# Substitutions in a minibinder against a metallo-beta-lactamase domain

The target is a metallo-beta-lactamase domain-containing protein from Acidobacteriota.

Target sequence: MHAADGAARHGVEHVIEGEAEQRSGDDLTLIPTPGHTRGHMVLLYRDKFLFTGDHLAWSPSKQKLIAFRDVNWYSWPEQTRSMIKLLRHRFEWVLPGHGRIHSDSAEAMHAHLARCVESMKKTP

Starting binder sequence: MILDILVDMLEDTVKHQVPSEYADEMLDLLVKVKETGNEDYLDKALEILEKYEESEEEIEEEEEQ

Modelled complex:
């Protein structure tokens, strides 16, 4: 198992070179997700509730996680890389700034995220 | 504070997507998170959100009327 997993358990600050994720105690992780905007970030609470802003949302009609290509104001390739970064994290809930809240088991949400990543890679 | 940012994001979601019968109590709790910094109030608000989602989730599979 790995370093990202161990970091989440200790709550110790982990400034990763170039893309610092920040933990506030054991409960809150700030994850930089440039893409929709240059300074976009998501917040993860208790490795369970992912507050995604405009980075990621659930589509009830498509029954999958999506990213909003048509309203990306900055960089789709960076948003794709930011989405890949989220695969290291565990969550059960997506709470977007726009779009529907959604929850599922952490395993199902990870699978939804992986499919979203693959879809984003195919969309130049 | 990072917690304040989270609360602002959740307030926006609740105001726009959660029915008032759940939202009113959630918003009151979120005010207390901002006033006190106490995550217990955030946990209680999220518990209400979980109850709301449970009441809606069975409908998703039967959809289409």

All structures and binding outcomes described here are computed predictions, not measurements.

## Leu6Ile/Leu49Ile

This mutant is predicted to impair binding relative to the starting design. In binder helix 1, Ile6 keeps target Leu28 and Phe51 but trades Tyr45 for Leu43. In helix 3, Ile49 still meets target Trp93. Isoleucine branches nearer the backbone than leucine, which may spoil the fit at either site.

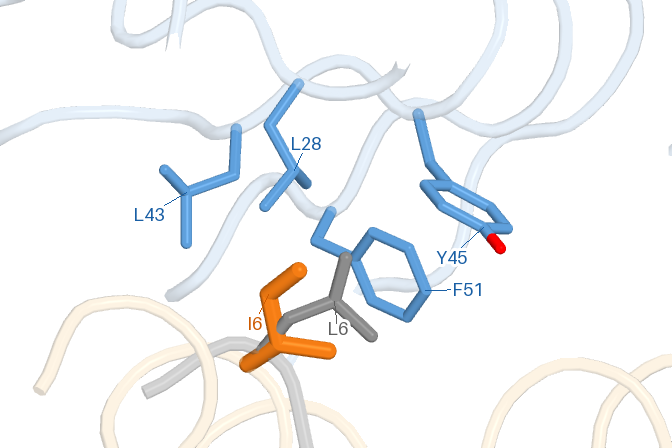
Leu6Ile beside target Leu28, Leu43, Tyr45 and Phe51, with the old side chain gray, the new one orange and target residues blue. The close-ups each come from a single predicted structure, whose polar contacts are dashed; the description keeps to bonds found in a majority of the models.

## Leu3Tyr/Leu49Val

Predicted binding is again impaired. Leu3 only grazes target Leu28, and Tyr3 finds no stable partner. Val49 keeps target Trp93 and adds Ile101, so lost contacts hardly explain the result. Valine's weaker preference for helices may contribute.

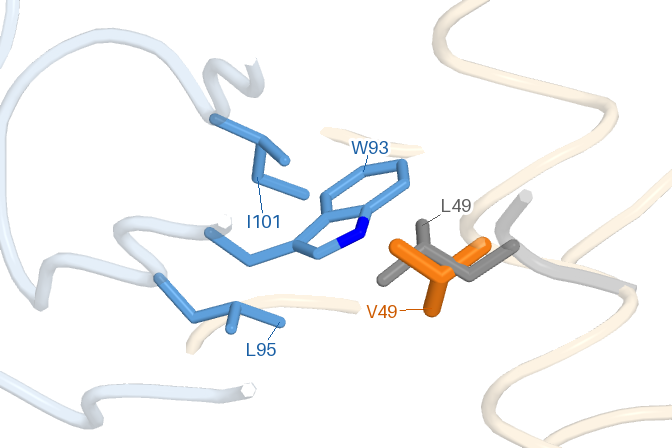
Leu49Val with target Trp93, Leu95 and Ile101.

## Leu6Lys/Glu53Gln

The pair is predicted to impair binding. Lys6 loses target Tyr45 and brings a charge among Leu28, Leu43 and Phe51, a nonpolar patch that probably cannot compensate for stripping away its water. Gln53 rests on target Trp93 as the glutamate does.

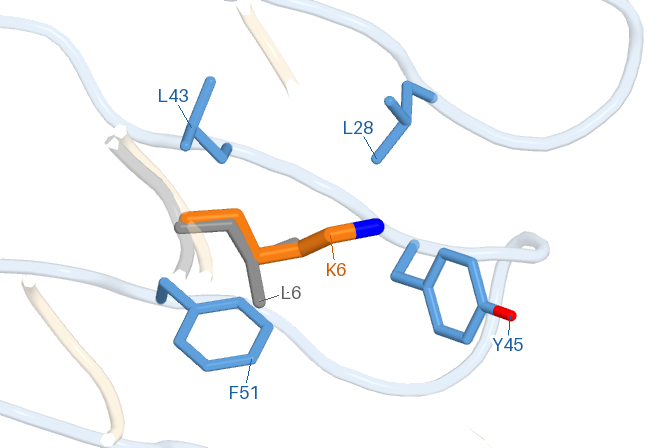
Leu6Lys with target Leu28, Leu43, Tyr45 and Phe51.

## Ile2Phe/Leu10Glu/Glu60Gln

This mutant is predicted to impair binding severely, and it cannot be placed reliably on the target. In the starting design, Ile2 lies against target Leu28, Leu30 and Leu43, Leu10 covers target Phe51, and Glu60 has no lasting contact. Burying a carboxylate at position 10 is a plausible cause, though the bulky Phe2 may also interfere.

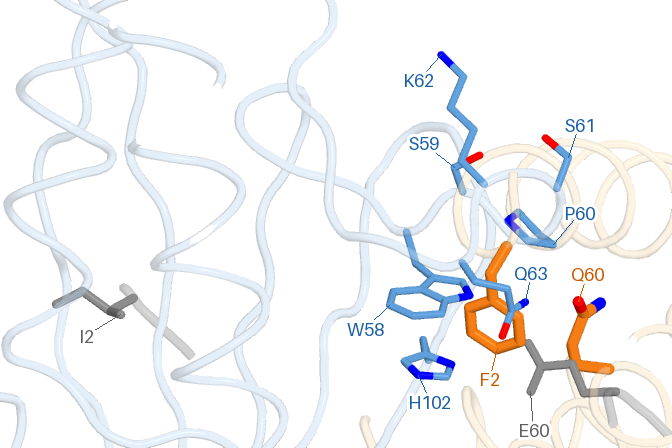
Ile2Phe and Glu60Gln overlaid on the earlier design's pose, with target residues Trp58 to Gln63 and His102.

## Leu10Ile/Glu39Leu/Glu50Lys

Together these are predicted to impair binding. Ile10 stays on target Phe51, but helix 3 gives up salt bridges. Leu39 cannot pair with target Arg46 and also leaves Tyr45, while Lys50 loses target Lys48 and Phe49. These losses may outweigh any relief from removing an acid beside target Asp27.

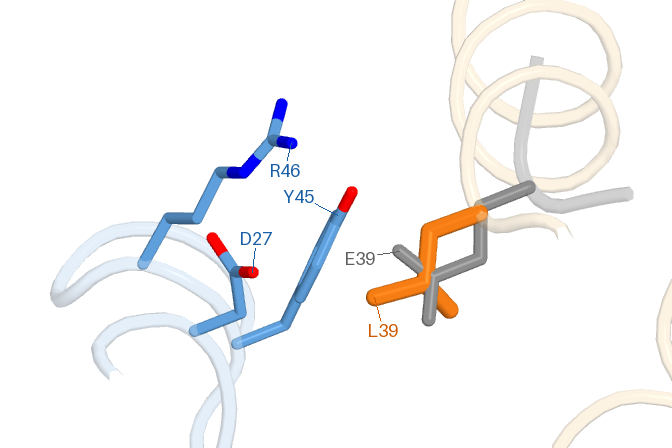
Glu39Leu with target Asp27, Tyr45 and Arg46.

## Ile5Met/His16Arg/Asp40Lys

This combination is predicted to improve binding and becomes the best design so far. His16 has no persistent partner, whereas the longer Arg16 donates a hydrogen bond to the backbone of target Gly97. Met5 preserves the contact with target Leu43, and position 40 stays off the interface. The new bond is an attractive explanation, but its effect is not isolated.

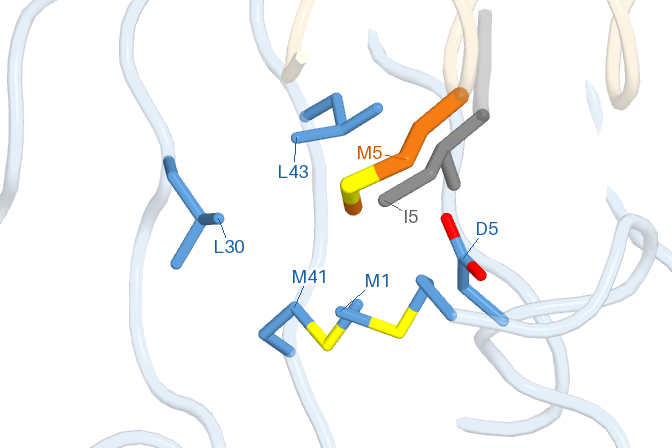
Ile5Met with target Met1, Asp5, Leu30, Met41 and Leu43.

## Leu49Ile/Glu50Tyr

Against the new best design, these substitutions are predicted to impair binding. Ile49 retains target Trp93 and Ile101. Tyr50 gains contact with target Phe49 and a hydrogen bond to Trp93, but forfeits the salt bridge to Lys48. The charge pair may be worth more, or branching at position 49 may be costly.

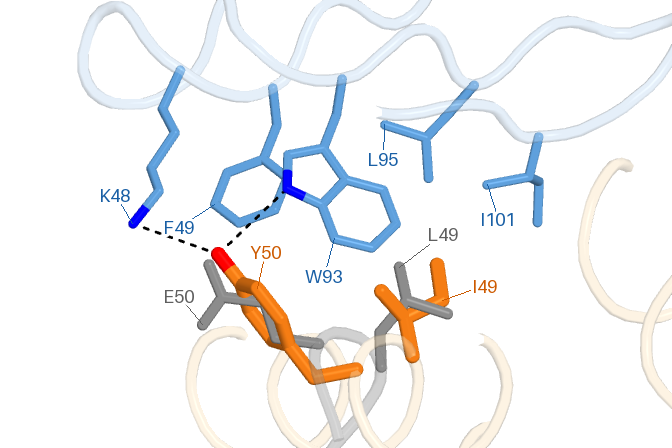
Glu50Tyr and Leu49Ile with target Lys48, Phe49, Trp93, Leu95 and Ile101.

## Glu53Tyr

This single substitution is predicted to improve binding and is carried forward. Glu53 touches only target Trp93. Tyr53 extends across Trp93, Ile101, His102 and Ser103, hydrogen bonding to His102 and the Ser103 backbone. A broad ring with a polar tip appears well suited to this junction of strand and loop. Binder Glu56 also gains a salt bridge to target Arg100.

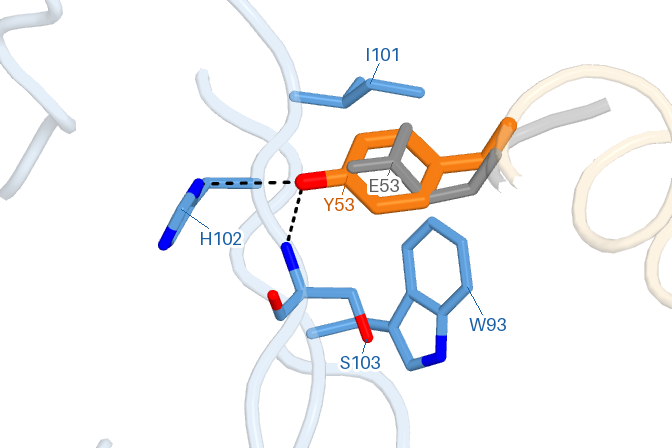
Glu53Tyr with target Trp93, Ile101, His102 and Ser103.

## Met5Tyr/Leu10Val/Arg16Asn

The prediction is strongly impaired binding. Tyr5 shifts from target Met41 to Leu30 and Leu43, and Val10 offers target Phe51 a smaller surface. Arg16 here bonds to the backbone of target Pro96 and Gly97, but Asn16 holds only Gly97. Shortening either side chain could account for the loss.

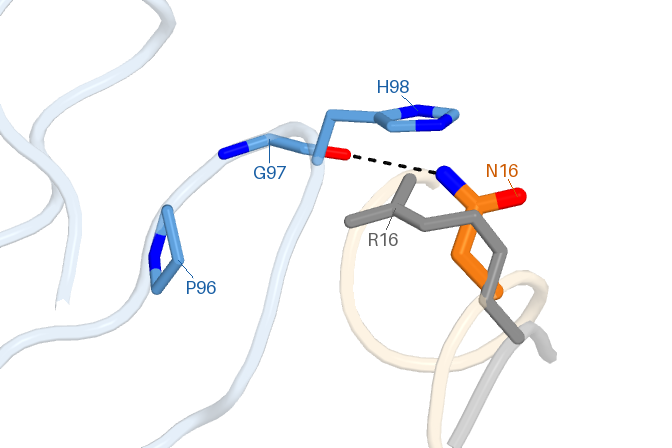
Arg16Asn with target Pro96, Gly97 and His98.

## Leu10Ile/Glu39Asp

Although conservative, these substitutions are predicted to impair binding greatly. Ile10 still meets target Phe51. Asp39 keeps the salt bridge to target Arg46 and stops packing against Asp27, yet remains near its negative charge. The binder's Glu56 also loses target Arg100. These modest changes do not fully explain so large an effect, though both new residues favor helices less.

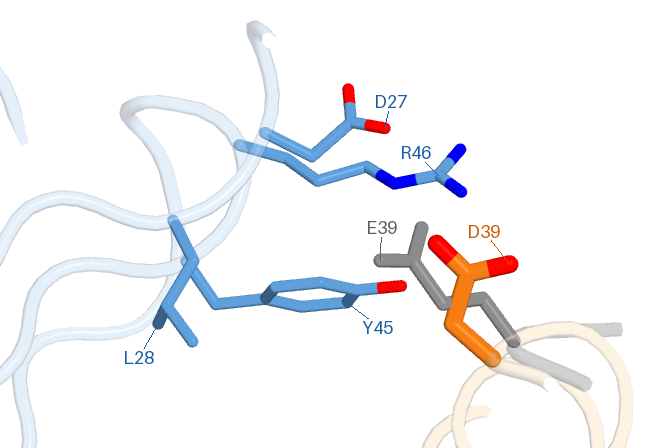
Glu39Asp with target Asp27, Leu28, Tyr45 and Arg46.

## Met9Ile/Leu42Met

This mutant is predicted to impair binding. Position 9 still lies against target Leu43 and Phe51, and position 42 against target Tyr45. With the partners unchanged, the contacts offer no explanation.

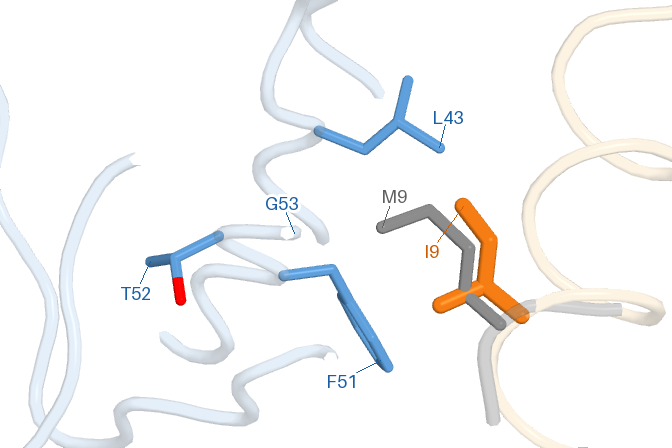
Met9Ile with target Leu43, Phe51, Thr52 and Gly53.

## Leu10Val/Gln17Glu/Glu50Ala

Binding is predicted to be heavily impaired. Gln17 hydrogen bonds to the backbone of target Gly99 and Ile101 and leans on Arg100, whereas Glu17 scarcely reaches them, perhaps because a carboxylate cannot donate hydrogen bonds as an amide does. Ala50 removes the salt bridge to target Lys48, and Val10 again puts less bulk on target Phe51.

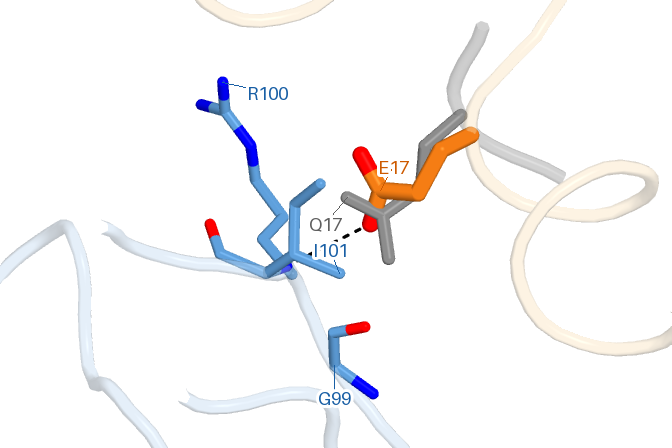
Gln17Glu with target Gly99, Arg100 and Ile101.

## Glu39Asp/Leu46Lys

These substitutions are predicted to impair binding sharply, leaving no dependable model of the complex. Leu46 normally sits on the rings of target Tyr45 and Phe49, where lysine would bring a charge close to target Lys48. Asp39 also appears in an earlier unfavorable mutant, so Lys46 cannot take all the blame.

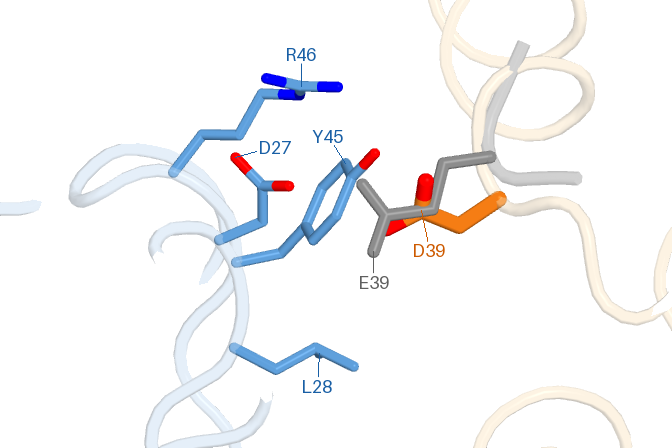
Glu39Asp overlaid on the earlier design's pose, with target Asp27, Leu28, Tyr45 and Arg46.

## Leu3Tyr/Thr13Ser/Glu39Leu

This trio is predicted to impair binding substantially. Tyr3 keeps target Leu28 and bonds to the Ser24 backbone, while Ser13 turns threonine's glancing contact into a bond to the target Pro96 backbone. However, Leu39 abandons target Arg46, and binder Tyr53 loses its hydrogen bonds to target His102 and Ser103. The new bonds apparently cannot repay the losses along helix 3.

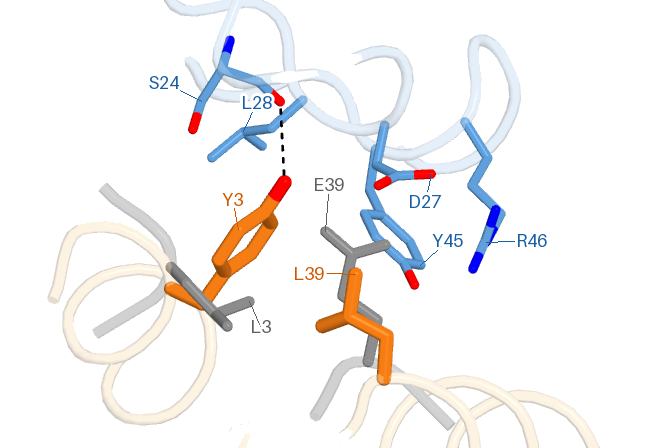
Glu39Leu and Leu3Tyr with target Ser24, Asp27, Leu28, Tyr45 and Arg46.

## Ile2Met/Leu10Phe/Tyr52Trp

Predicted binding improves, making this the best design so far. The long, flexible Met2 keeps target Ser24, Leu28 and Leu30 and adds Gln22, Arg23 and Leu43. Phe10 sets an aromatic ring against target Phe51, while Trp52, replacing a tyrosine with no regular contact, only brushes target Ile101. Binder Thr13 also gains a bond to the target Pro96 backbone as Arg16 loses one. Fuller packing along helix 1 is a likely benefit, though no single substitution can be credited.

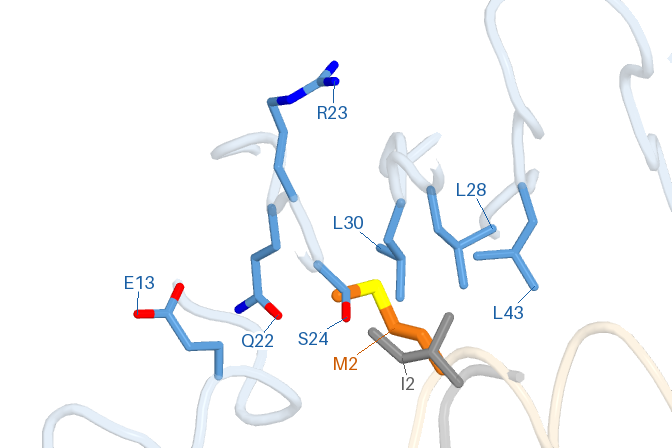
Ile2Met with target Glu13, Gln22, Arg23, Ser24, Leu28, Leu30 and Leu43.

## Met2Ile/Thr13Tyr/Tyr53Asn

This mutant is predicted to impair binding markedly. Ile2 withdraws from target Arg23 and Leu43. Tyr13 keeps target Ile101 but loses the Pro96 bond, and nearby binder Gln17 lets go of target Arg100 and Ile101, suggesting crowding. Asn53 no longer reaches target His102 or Ser103, giving up much of what tyrosine brings.

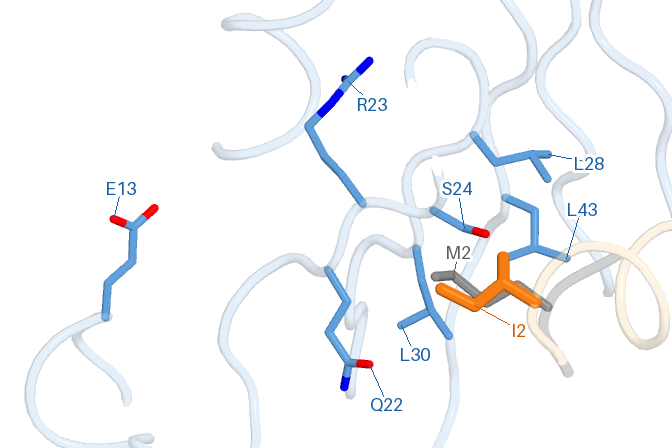
Met2Ile with target Glu13, Gln22, Arg23, Ser24, Leu28, Leu30 and Leu43.

## Thr13Ser/Glu60Arg

The pair is predicted to improve binding and is kept. Ser13 preserves the bond to the target Pro96 backbone while shedding contact with Ile101. Position 60 has no consistent partner before or after, but binder Glu63 gains a salt bridge to target Arg100, so any effect of Arg60 is probably indirect. Ser13's presence here suggests that the earlier loss with Leu3Tyr/Thr13Ser/Glu39Leu owes more to the other substitutions.

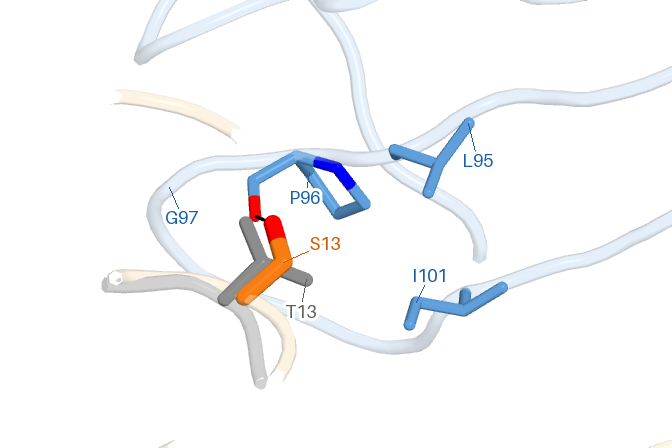
Thr13Ser with target Leu95, Pro96, Gly97 and Ile101.

## Arg16Ile/Leu46Met/Leu49Ala

These changes are predicted to impair binding greatly. Arg16 now bonds to the backbone of target Gly97 and Gly99 and lies along His98, while the nonpolar Ile16 merely skims Gly97. Met46 keeps target Phe49 but exchanges Tyr45 for Phe51, and Ala49 offers target Trp93 only a methyl group. Each could contribute.

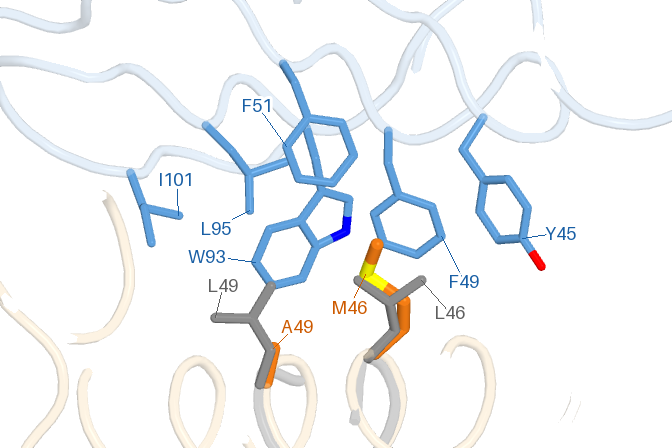
Leu46Met and Leu49Ala with target Tyr45, Phe49, Phe51, Trp93, Leu95 and Ile101.

## Leu3His/Met9Tyr

This mutant is predicted to leave binding essentially unchanged and is not adopted. Tyr9 keeps target Leu43 and Phe51, adding Gly53 and a hydrogen bond to the Met41 backbone. His3 loosens the contact with target Leu28. A gain and a loss may cancel, or both may be small.

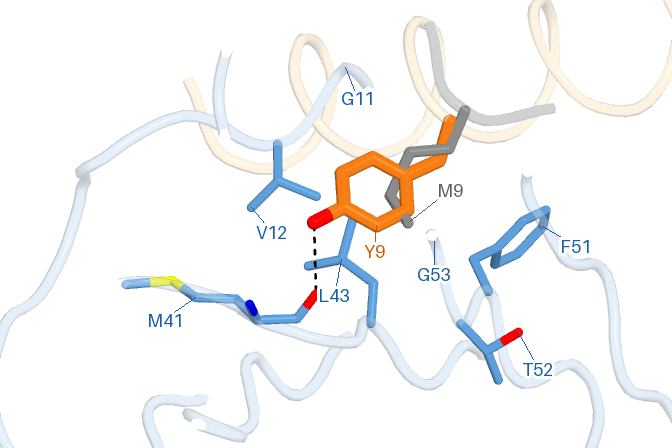
Met9Tyr with target Gly11, Val12, Met41, Leu43, Phe51, Thr52 and Gly53.

## The resulting design and what the target favors

The best design overall carries Ile2Met/Ile5Met/Leu10Phe/Thr13Ser/His16Arg/Asp40Lys/Tyr52Trp/Glu53Tyr/Glu60Arg. It is predicted to improve binding greatly over the start, and its interface is modelled with confidence.

Final binder sequence: MMLDMLVDMFEDSVKRQVPSEYADEMLDLLVKVKETGNEKYLDKALEILEKWYESEEEIREEEEQ

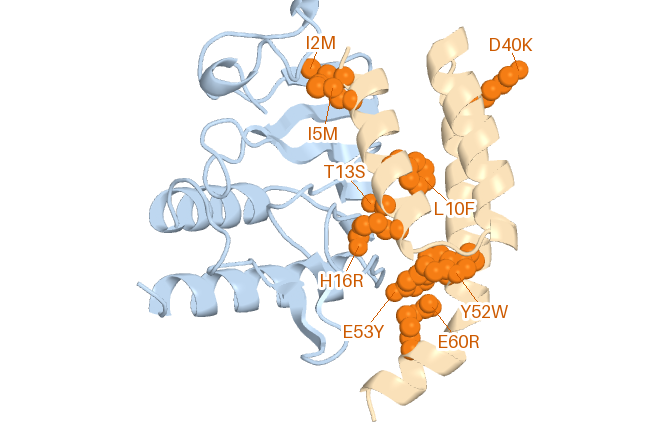
The final complex, with the target pale blue, the binder pale orange and side chains that differ from the start as orange spheres.

Along helix 1, the predictions favor largely nonpolar side chains over the target strands bearing Leu28, Leu30, Leu43 and Phe51: methionine at binder position 2, leucine at 6, methionine or perhaps tyrosine at 9, and phenylalanine at 10. Farther along, they favor hydrogen bond donors for the target backbone from Pro96 to Ile101, namely a small Ser13, a long Arg16 and the amide of Gln17.

Along helix 3, they favor leucines at 42, 46 and 49 against target Tyr45, Phe49 and Trp93. Acids flank this patch, with binder Glu39 and Asp43 pairing with target Arg46 and binder Glu50 with target Lys48. Tyrosine at 53, spanning target Trp93, His102 and Ser103, has the clearest support, since it is the only substitution tested alone.

The remaining lessons come from combined substitutions and are less certain. The predictions disfavor charges at binder positions 6, 10 and 46, isoleucine or valine at 6, 9, 10 and 49, replacement of Glu39 or Glu50, and shorter side chains at 16 and 53.